# Side chains at the interface of a minibinder and a glycosyl transferase domain

The target is a glycosyl transferase family 28 C-terminal domain-containing protein from Bacillota.

Target sequence: MIFVVLGTHELSFQRLLLAVERLQKEGIITEEIVVQLGHTSFESEKMKLIPFMSYSEMERYFEEASLVITHAGTGSIITGVKKGKKVIAVARRQAHQEHNDDHQVEIVDQFTETGYIIGIKEVEQLEEALEKVKDFEPAEYQSGRDHIVGLIRSFIEKS

Starting minibinder: SPNLTVEEQYEAFIRVVKRYGGNDEALIEGLEQLMDQAFPYDWNDNVVDIILDVVEEARERLARQ

Here is the predicted structure of the unmutated complex.
């Protein structure tokens, strides 16, 4: 199944779901689709829409997923990548009233440049991303252990 | 809940580790609950990475028992 993650930001991300639903109706996506919907208003007869779930519940859907399509939230991207999943991330945009700024564009660019994900900024790129994902080999995710030492030092210096 | 600073995110992580660090099952559960706070607010990527690294290490320790 394909796991679609919108996050829980109060602003709507219908733009992504409309794109996913179109590709499903066109027969380009044939797998079962499960959506973590958050605050987005949407109705579908063919997608399983779940407004809210705990992180533990989300982890189970990540494990079952053959593909993750997600807003560019750090939690969902890193969870999918650490579980060895293929991840397509789509930035929420201020211009579409999906977020108060464009910070998710920076997240998409960062994780795409490292080779961990397929990042897109416009939903019109989703069909192309689905084609690319067939042969996508994600880079091996590197542990952040060296960050622990730096964090502890920084935390101590500010207390 | 307002967005935490990066420092406050690390403080939250450290509090969970200090409270549950001697019990891997409780540590995993506590860090999974911390992820319930991290997901809605797009917490710093390095903080999320460390949370999930510690969870995975604790799961590996339990698997070796």

Every structure here is predicted and every binding outcome is inferred from those predictions, with nothing measured.

## Helix 3 against the target's Ile78 and Lys82

The first mutant has leucine in place of Asp53 and aspartate in place of Glu57, both on binder helix 3. Asp53 forms a salt bridge with the target's Lys82 and a hydrogen bond with its Ser143, while Glu57 only grazes its Arg145. The substitutions reduce predicted affinity, so the starting design remains the incumbent. The mutant cannot be placed reliably on the target. Losing the salt bridge is a plausible cause, though the two changes are not separated.

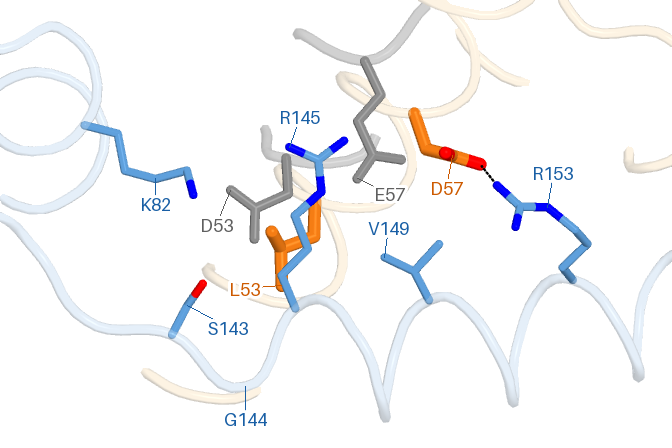
Leucine in place of Asp53 and aspartate in place of Glu57, with old side chains gray, new ones orange, and target residues, including Lys82, Ser143 and Arg145, blue. Throughout, dashed lines are the polar contacts of just the one model drawn; some don't hold up in repeat predictions, and the text doesn't count them.

Next come phenylalanine in place of Glu11, on helix 1, and glutamate in place of Val48, on helix 3. Glu11 has no consistent partner, whereas Val48 rests against the target's Ile78. If both are applied, binding is expected to go down. No dependable complex emerges, and I suspect position 48, since a carboxylate pressed against isoleucine would shed water with little in return.

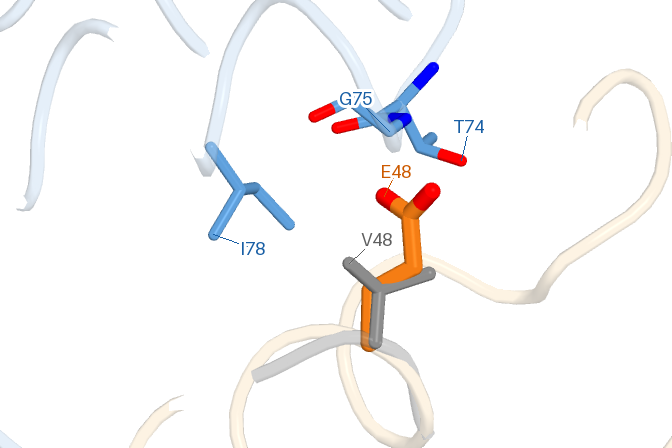
Glutamate in place of Val48, laid onto the incumbent's pose beside the target's Thr74, Gly75 and Ile78.

Another mutant combines leucine in place of Asp45 with serine in place of Val48. Asp45 begins helix 3, touching the target's Thr74 and hydrogen-bonding to its Gln110, close to where Val48 meets its Ile78. The predicted consequence is weakened binding. With the binder's position uncertain, either the lost hydrogen bond or a smaller, polar residue opposite Ile78 could be responsible.

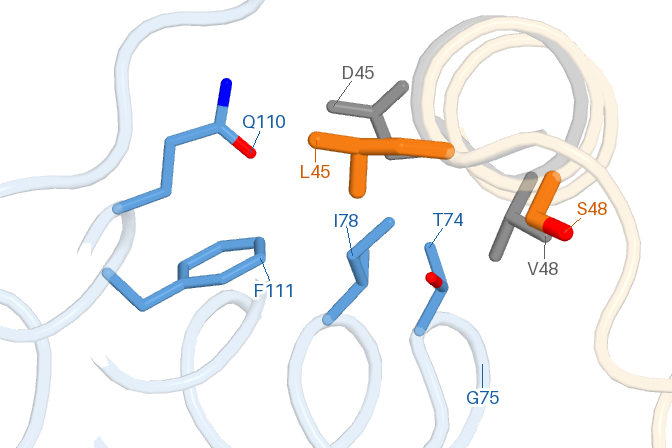
Leucine in place of Asp45 and serine in place of Val48, with the target's Thr74, Ile78, Gln110 and Phe111.

Lysine in place of Glu7 reverses a charge on helix 1, at a position with no regular target contact. The substitution is neutral with respect to modelled affinity and is not kept. The lysine finds no partner either, which probably explains the indifference, although binder Asp36 slips off the target's Ser54.

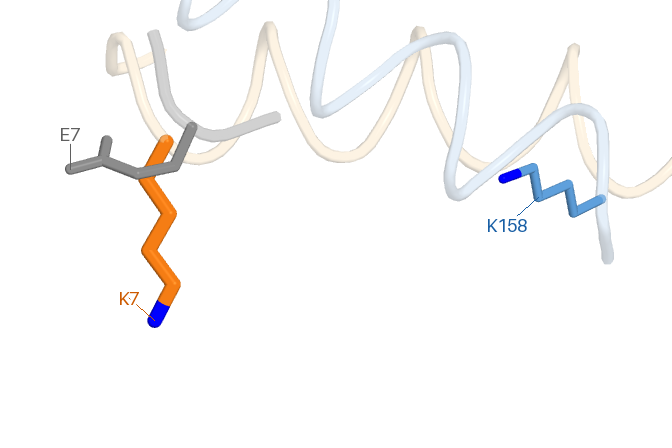
Lysine in place of Glu7, shown with the target's Lys158.

Glutamine in place of Leu52 alters a helix 3 residue that lies against the target's Tyr55 and Lys82. If it is applied, binding is predicted to fall. The model settles on no clear arrangement. An aromatic ring and the aliphatic stem of a lysine presumably suit leucine better than an amide in need of hydrogen bonds.

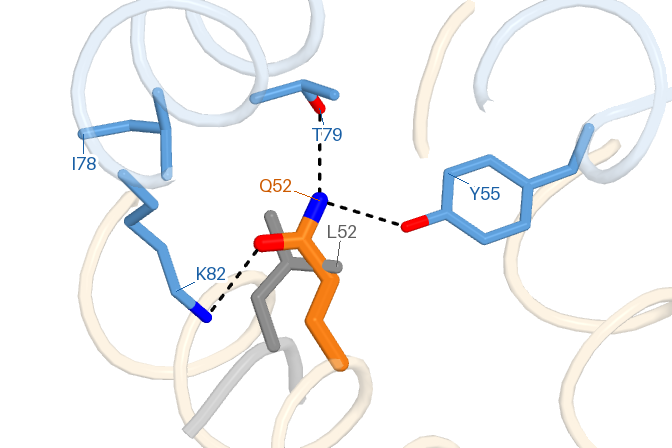
Glutamine in place of Leu52, among the target's Tyr55, Ile78, Thr79 and Lys82.

## Binder Phe39 and the charges along helix 3

Asparagine in place of Phe39 comes together with glutamate in place of Asp49. Phe39, on helix 2, covers the target's Tyr55, Met58, Gly75 and Ser76. Asp49, on helix 3, sits against the target's Lys82 and Tyr141, forming a salt bridge with the first and a hydrogen bond with the second. The computed consequence is weakened binding. There is no trustworthy pose to inspect, but asparagine gives up nonpolar surface and glutamate may overshoot the aspartate's partners.

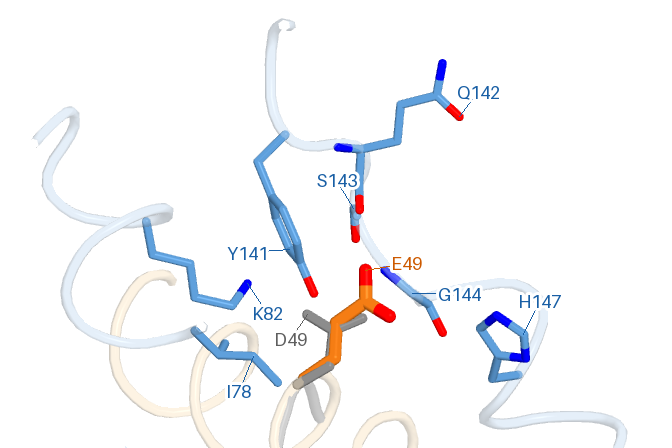
Glutamate in place of Asp49, laid onto the incumbent's pose near the target's Lys82, Tyr141 and Ser143.

The next mutant has alanine in place of Tyr10, a helix 1 residue without a stable target contact, and valine in place of Phe39, the ring on the target's Tyr55 and Met58 patch. The substitutions are neutral for predicted affinity, and the incumbent stays. Valine keeps the target's Tyr55, Gly75 and Ser76 but no longer reaches Met58. Meanwhile binder Pro40, Asp45 and Asn46 pick up the target's Thr8, Ile78 and Gly144 backbone, respectively, and binder Asp36 leaves the target's Ser54. These adjustments may offset the smaller side chain.

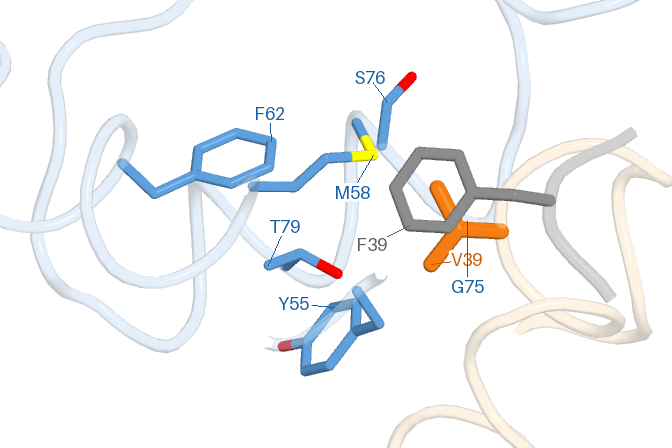
Valine in place of Phe39, with the target's Tyr55, Met58, Gly75 and Ser76.

Lysine in place of Arg59 changes a residue late in helix 3 that pairs with the target's Glu59 and lies near the like charge of its Lys83. If it is applied, binding is expected to stay flat, so arginine is retained. Lysine makes the same salt bridge, suggesting that either cation will serve.

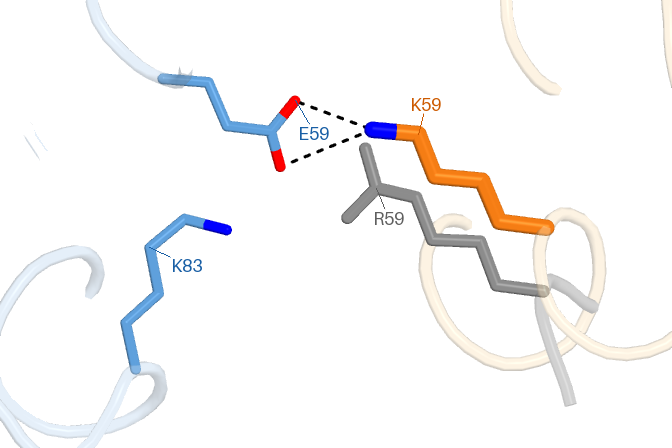
Lysine in place of Arg59, beside the target's Glu59 and Lys83.

Tyrosine in place of Asp49 is then paired with aspartate in place of Glu57. The former position engages the target's Lys82 and Tyr141, and the latter just brushes its Arg145. The modelled consequence is weakened binding, with no well-defined complex. A bulky, neutral ring cannot replace the salt bridge, which seems the likelier explanation, but the change at 57 is not tested alone.

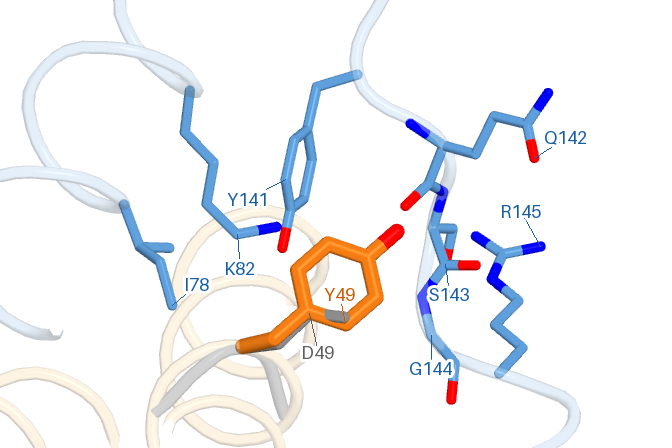
Tyrosine in place of Asp49, laid onto the incumbent's pose by the target's Lys82, Tyr141 and Arg145.

## From the target's Glu59 to its C-terminal helix

Leucine in place of Val55 enlarges a helix 3 residue that makes no lasting contact with the target. The substitution greatly enhances predicted affinity, and this mutant becomes the incumbent. Leu55 merely skims the target's Glu59. Binder Phe39 gains the target's Gly7 and loses its Tyr55, and binder Asp36 loses its contact with the target's Ser54. These contacts do not explain so large an effect. Leucine favors helices more than valine does, so it may steady the binder's own fold.

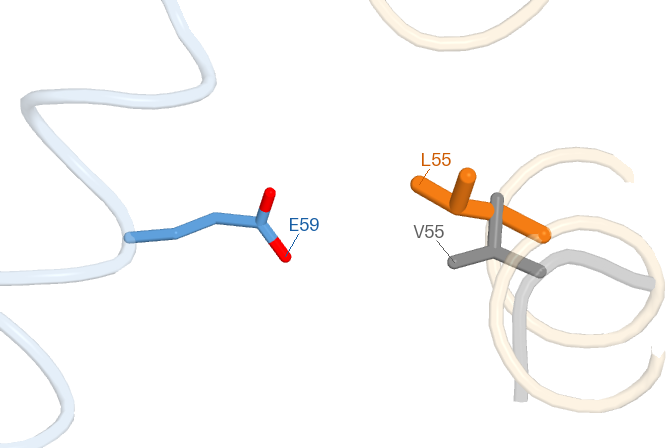
Leucine in place of Val55, with the target's Glu59.

On this background come proline in place of Asp36, on helix 2, and glutamate in place of Asp42, in the following loop. Asp36 hydrogen-bonds to the backbone of the target's Tyr55, and Asp42 to the target's Gln104. If both are applied, binding is predicted to drop sharply. The docking is too uncertain to read. Proline cannot make the aspartate's bond and may distort the helix, while the longer glutamate may fit its site poorly.

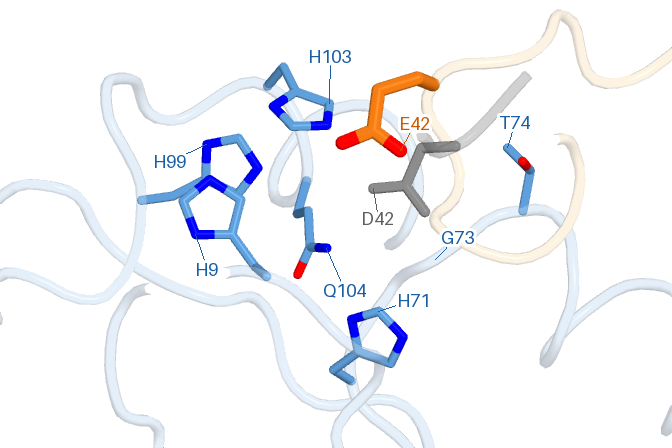
Glutamate in place of Asp42, laid onto the incumbent's pose near the target's Thr74, His103 and Gln104.

Glutamate in place of Ile50 puts a charge where helix 3 leans on Ile148 and Ile152 of the target's C-terminal helix. The predicted consequence is greatly weakened binding. No credible pose results, but this is a single substitution, and the natural inference is that those isoleucines need a hydrophobic partner.

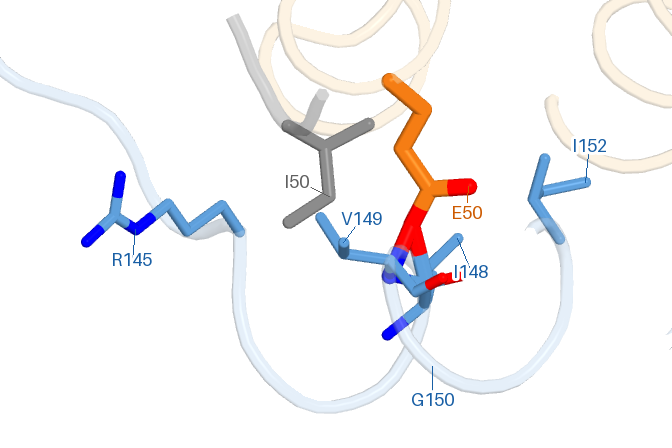
Glutamate in place of Ile50, with the target's Arg145, Ile148 and Ile152.

Leucine in place of Lys18 is tried with valine in place of Phe39. In the incumbent, Lys18 on helix 1 lies along the target's Phe155 and Ile156, and Phe39 contacts its Val5, Gly7, Met58, Gly75 and Ser76. The substitutions strongly reduce computed affinity, leaving the binder without a convincing placement. Valine was tolerated earlier in different company, so either the ring matters more in its present seat or the change at 18 is costly.

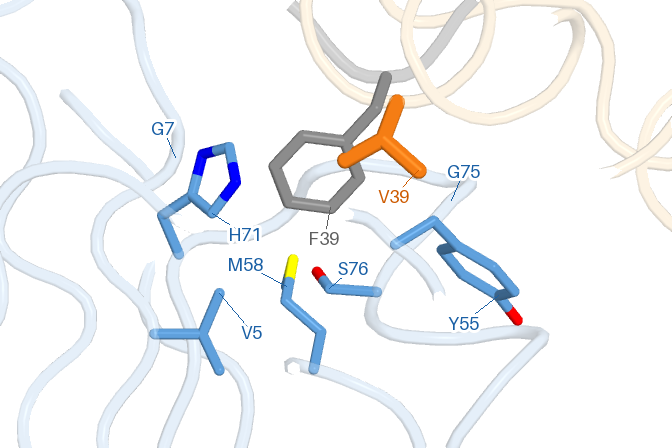
Valine in place of Phe39, among the target's Val5, Gly7, Met58, Gly75 and Ser76.

## The flanks of the binder's loop and the polar contacts

Glutamate in place of Pro40 and proline in place of Asp45 change both sides of the loop. Pro40 ends helix 2 against the target's Thr8, and Asp45 hydrogen-bonds to its Gln110. If both are applied, binding is expected to go up, and the pair joins Leu55 in the incumbent. Glu40 hardly reaches Thr8, while Pro45 nestles against the target's Ile78 and Phe111. Proline suits the first turn of a helix and offers those residues a nonpolar ring, though I cannot divide the credit between the substitutions.

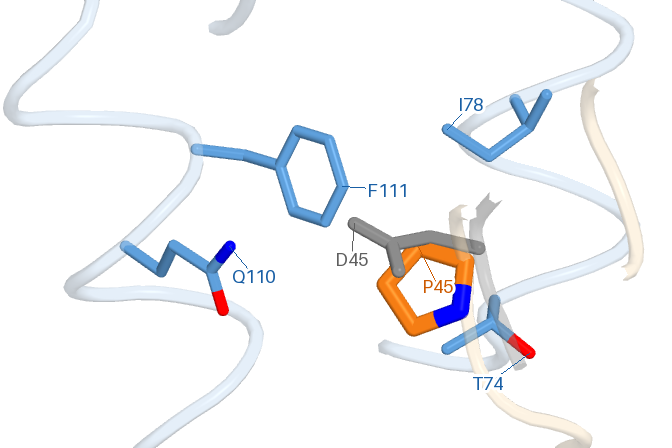
Proline in place of Asp45, with the target's Thr74, Ile78, Gln110 and Phe111.

Next are leucine in place of Phe13 and lysine in place of Glu32. Phe13, on helix 1, touches the target's Ile152, and Glu32, on helix 2, sits near the like charge of its Glu59. The modelled consequence is strengthened binding, and both are carried forward. Leu13 has no regular target contact, whereas Lys32 lies across the target's Tyr55 and hydrogen-bonds to its Ser56. Binder Glu40 and Asp42 gain hydrogen bonds to the target's Thr8 and Thr74, respectively, and binder Leu52 leaves its Tyr55 contact. Relief of charge repulsion is plausible, but Leu13 may also contribute.

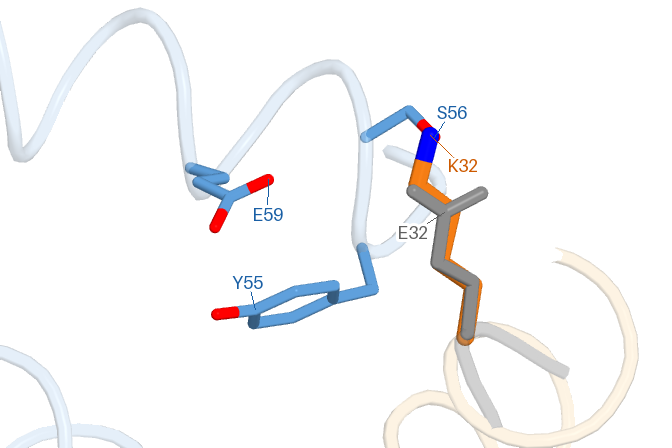
Lysine in place of Glu32, with the old binder laid onto the new pose beside the target's Tyr55, Ser56 and Glu59.

Leucine in place of Asp49 and isoleucine in place of Arg59 make helix 3 more hydrophobic. Asp49 now pairs with the target's Lys82, touches its Tyr141, and hydrogen-bonds to its Ser143 and Gly144 backbone, while Arg59 pairs with its Glu59. The substitutions greatly reduce predicted affinity. Leu49 still fits against Lys82, Tyr141 and Ser143 but makes no polar bonds, and Ile59 loses touch with the target. Nearby packing shifts, and binder Glu56 takes up a salt bridge to Lys82, apparently without making up for the lost polar interactions.

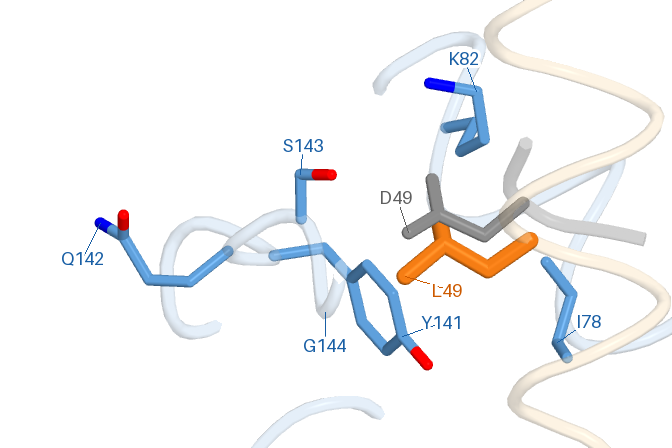
Leucine in place of Asp49, with the target's Lys82, Tyr141, Ser143 and Gly144.

Asparagine in place of Lys32 shortens and neutralizes the helix 2 side chain that meets the target's Tyr55 and Ser56. If it is applied, binding is predicted to stay flat, and the incumbent keeps lysine. Asn32 only brushes those residues. Binder Asn46 and Leu52 gain contacts with the target's Tyr141 and Tyr55, respectively, while binder Asp42 and Pro45 loosen their hold on its Thr74. A positive charge thus seems dispensable here, and the earlier gain may owe more to removing glutamate, or to Leu13.

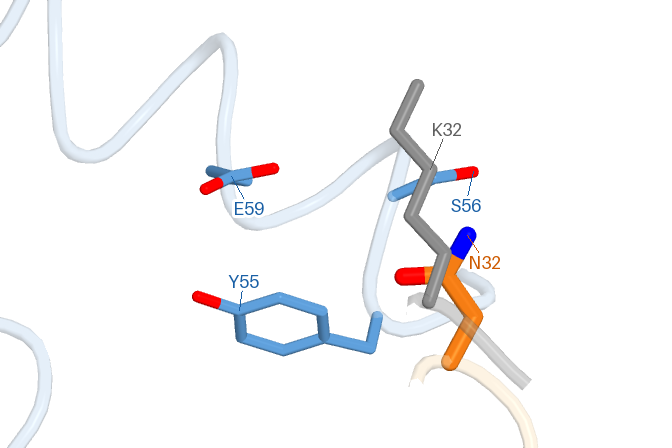
Asparagine in place of Lys32, near the target's Tyr55, Ser56 and Glu59.

## The interface as a whole

The best design carries Leu13, Lys32, Glu40, Pro45 and Leu55. It is predicted to bind far better than the start, with a confidently modelled interface.

Its sequence: SPNLTVEEQYEALIRVVKRYGGNDEALIEGLKQLMDQAFEYDWNPNVVDIILDVLEEARERLARQ

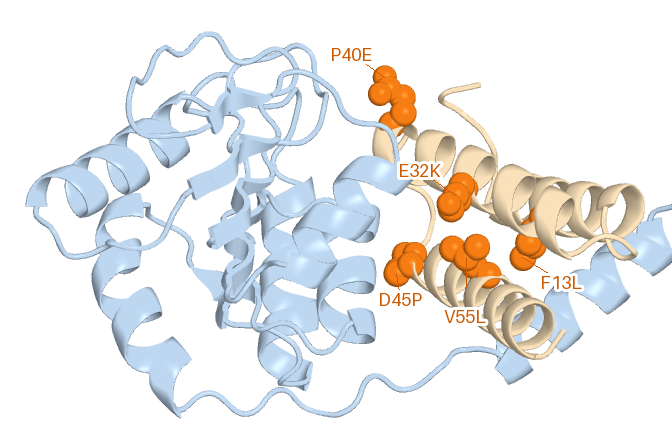
The whole final complex, with the target pale blue, the binder pale orange, and side chains that differ from the start as orange spheres.

The predictions favor a binder with nonpolar side chains on the target's nonpolar patches. Binder Pro45, Val48 and Leu52 gather around the target's Ile78, and binder Phe39 covers the patch that includes its Tyr55, Met58 and Phe62. Binder Ile50 and Tyr10 meet the target's Ile148. The evidence is cleanest at 50 and 52, where single polar substitutions lower predicted affinity. Phenylalanine is the safer choice at 39, and leucine is strongly preferred to valine at binder position 55 despite scant contact.

Around this core, the predictions favor complementary charges: binder Asp49 and Asp53 facing the target's Lys82, arginine or lysine at binder position 59 facing the target's Glu59, and lysine or a neutral amide at 32. They also favor keeping the short, hydrogen-bonding Asp36 and Asp42 of the binder, although most of this polar evidence comes from paired substitutions. They argue against polar groups on the hydrophobic face, hydrophobic replacements for the salt bridges, and probably proline within helix 2 at position 36, even though proline is accommodated at the start of helix 3.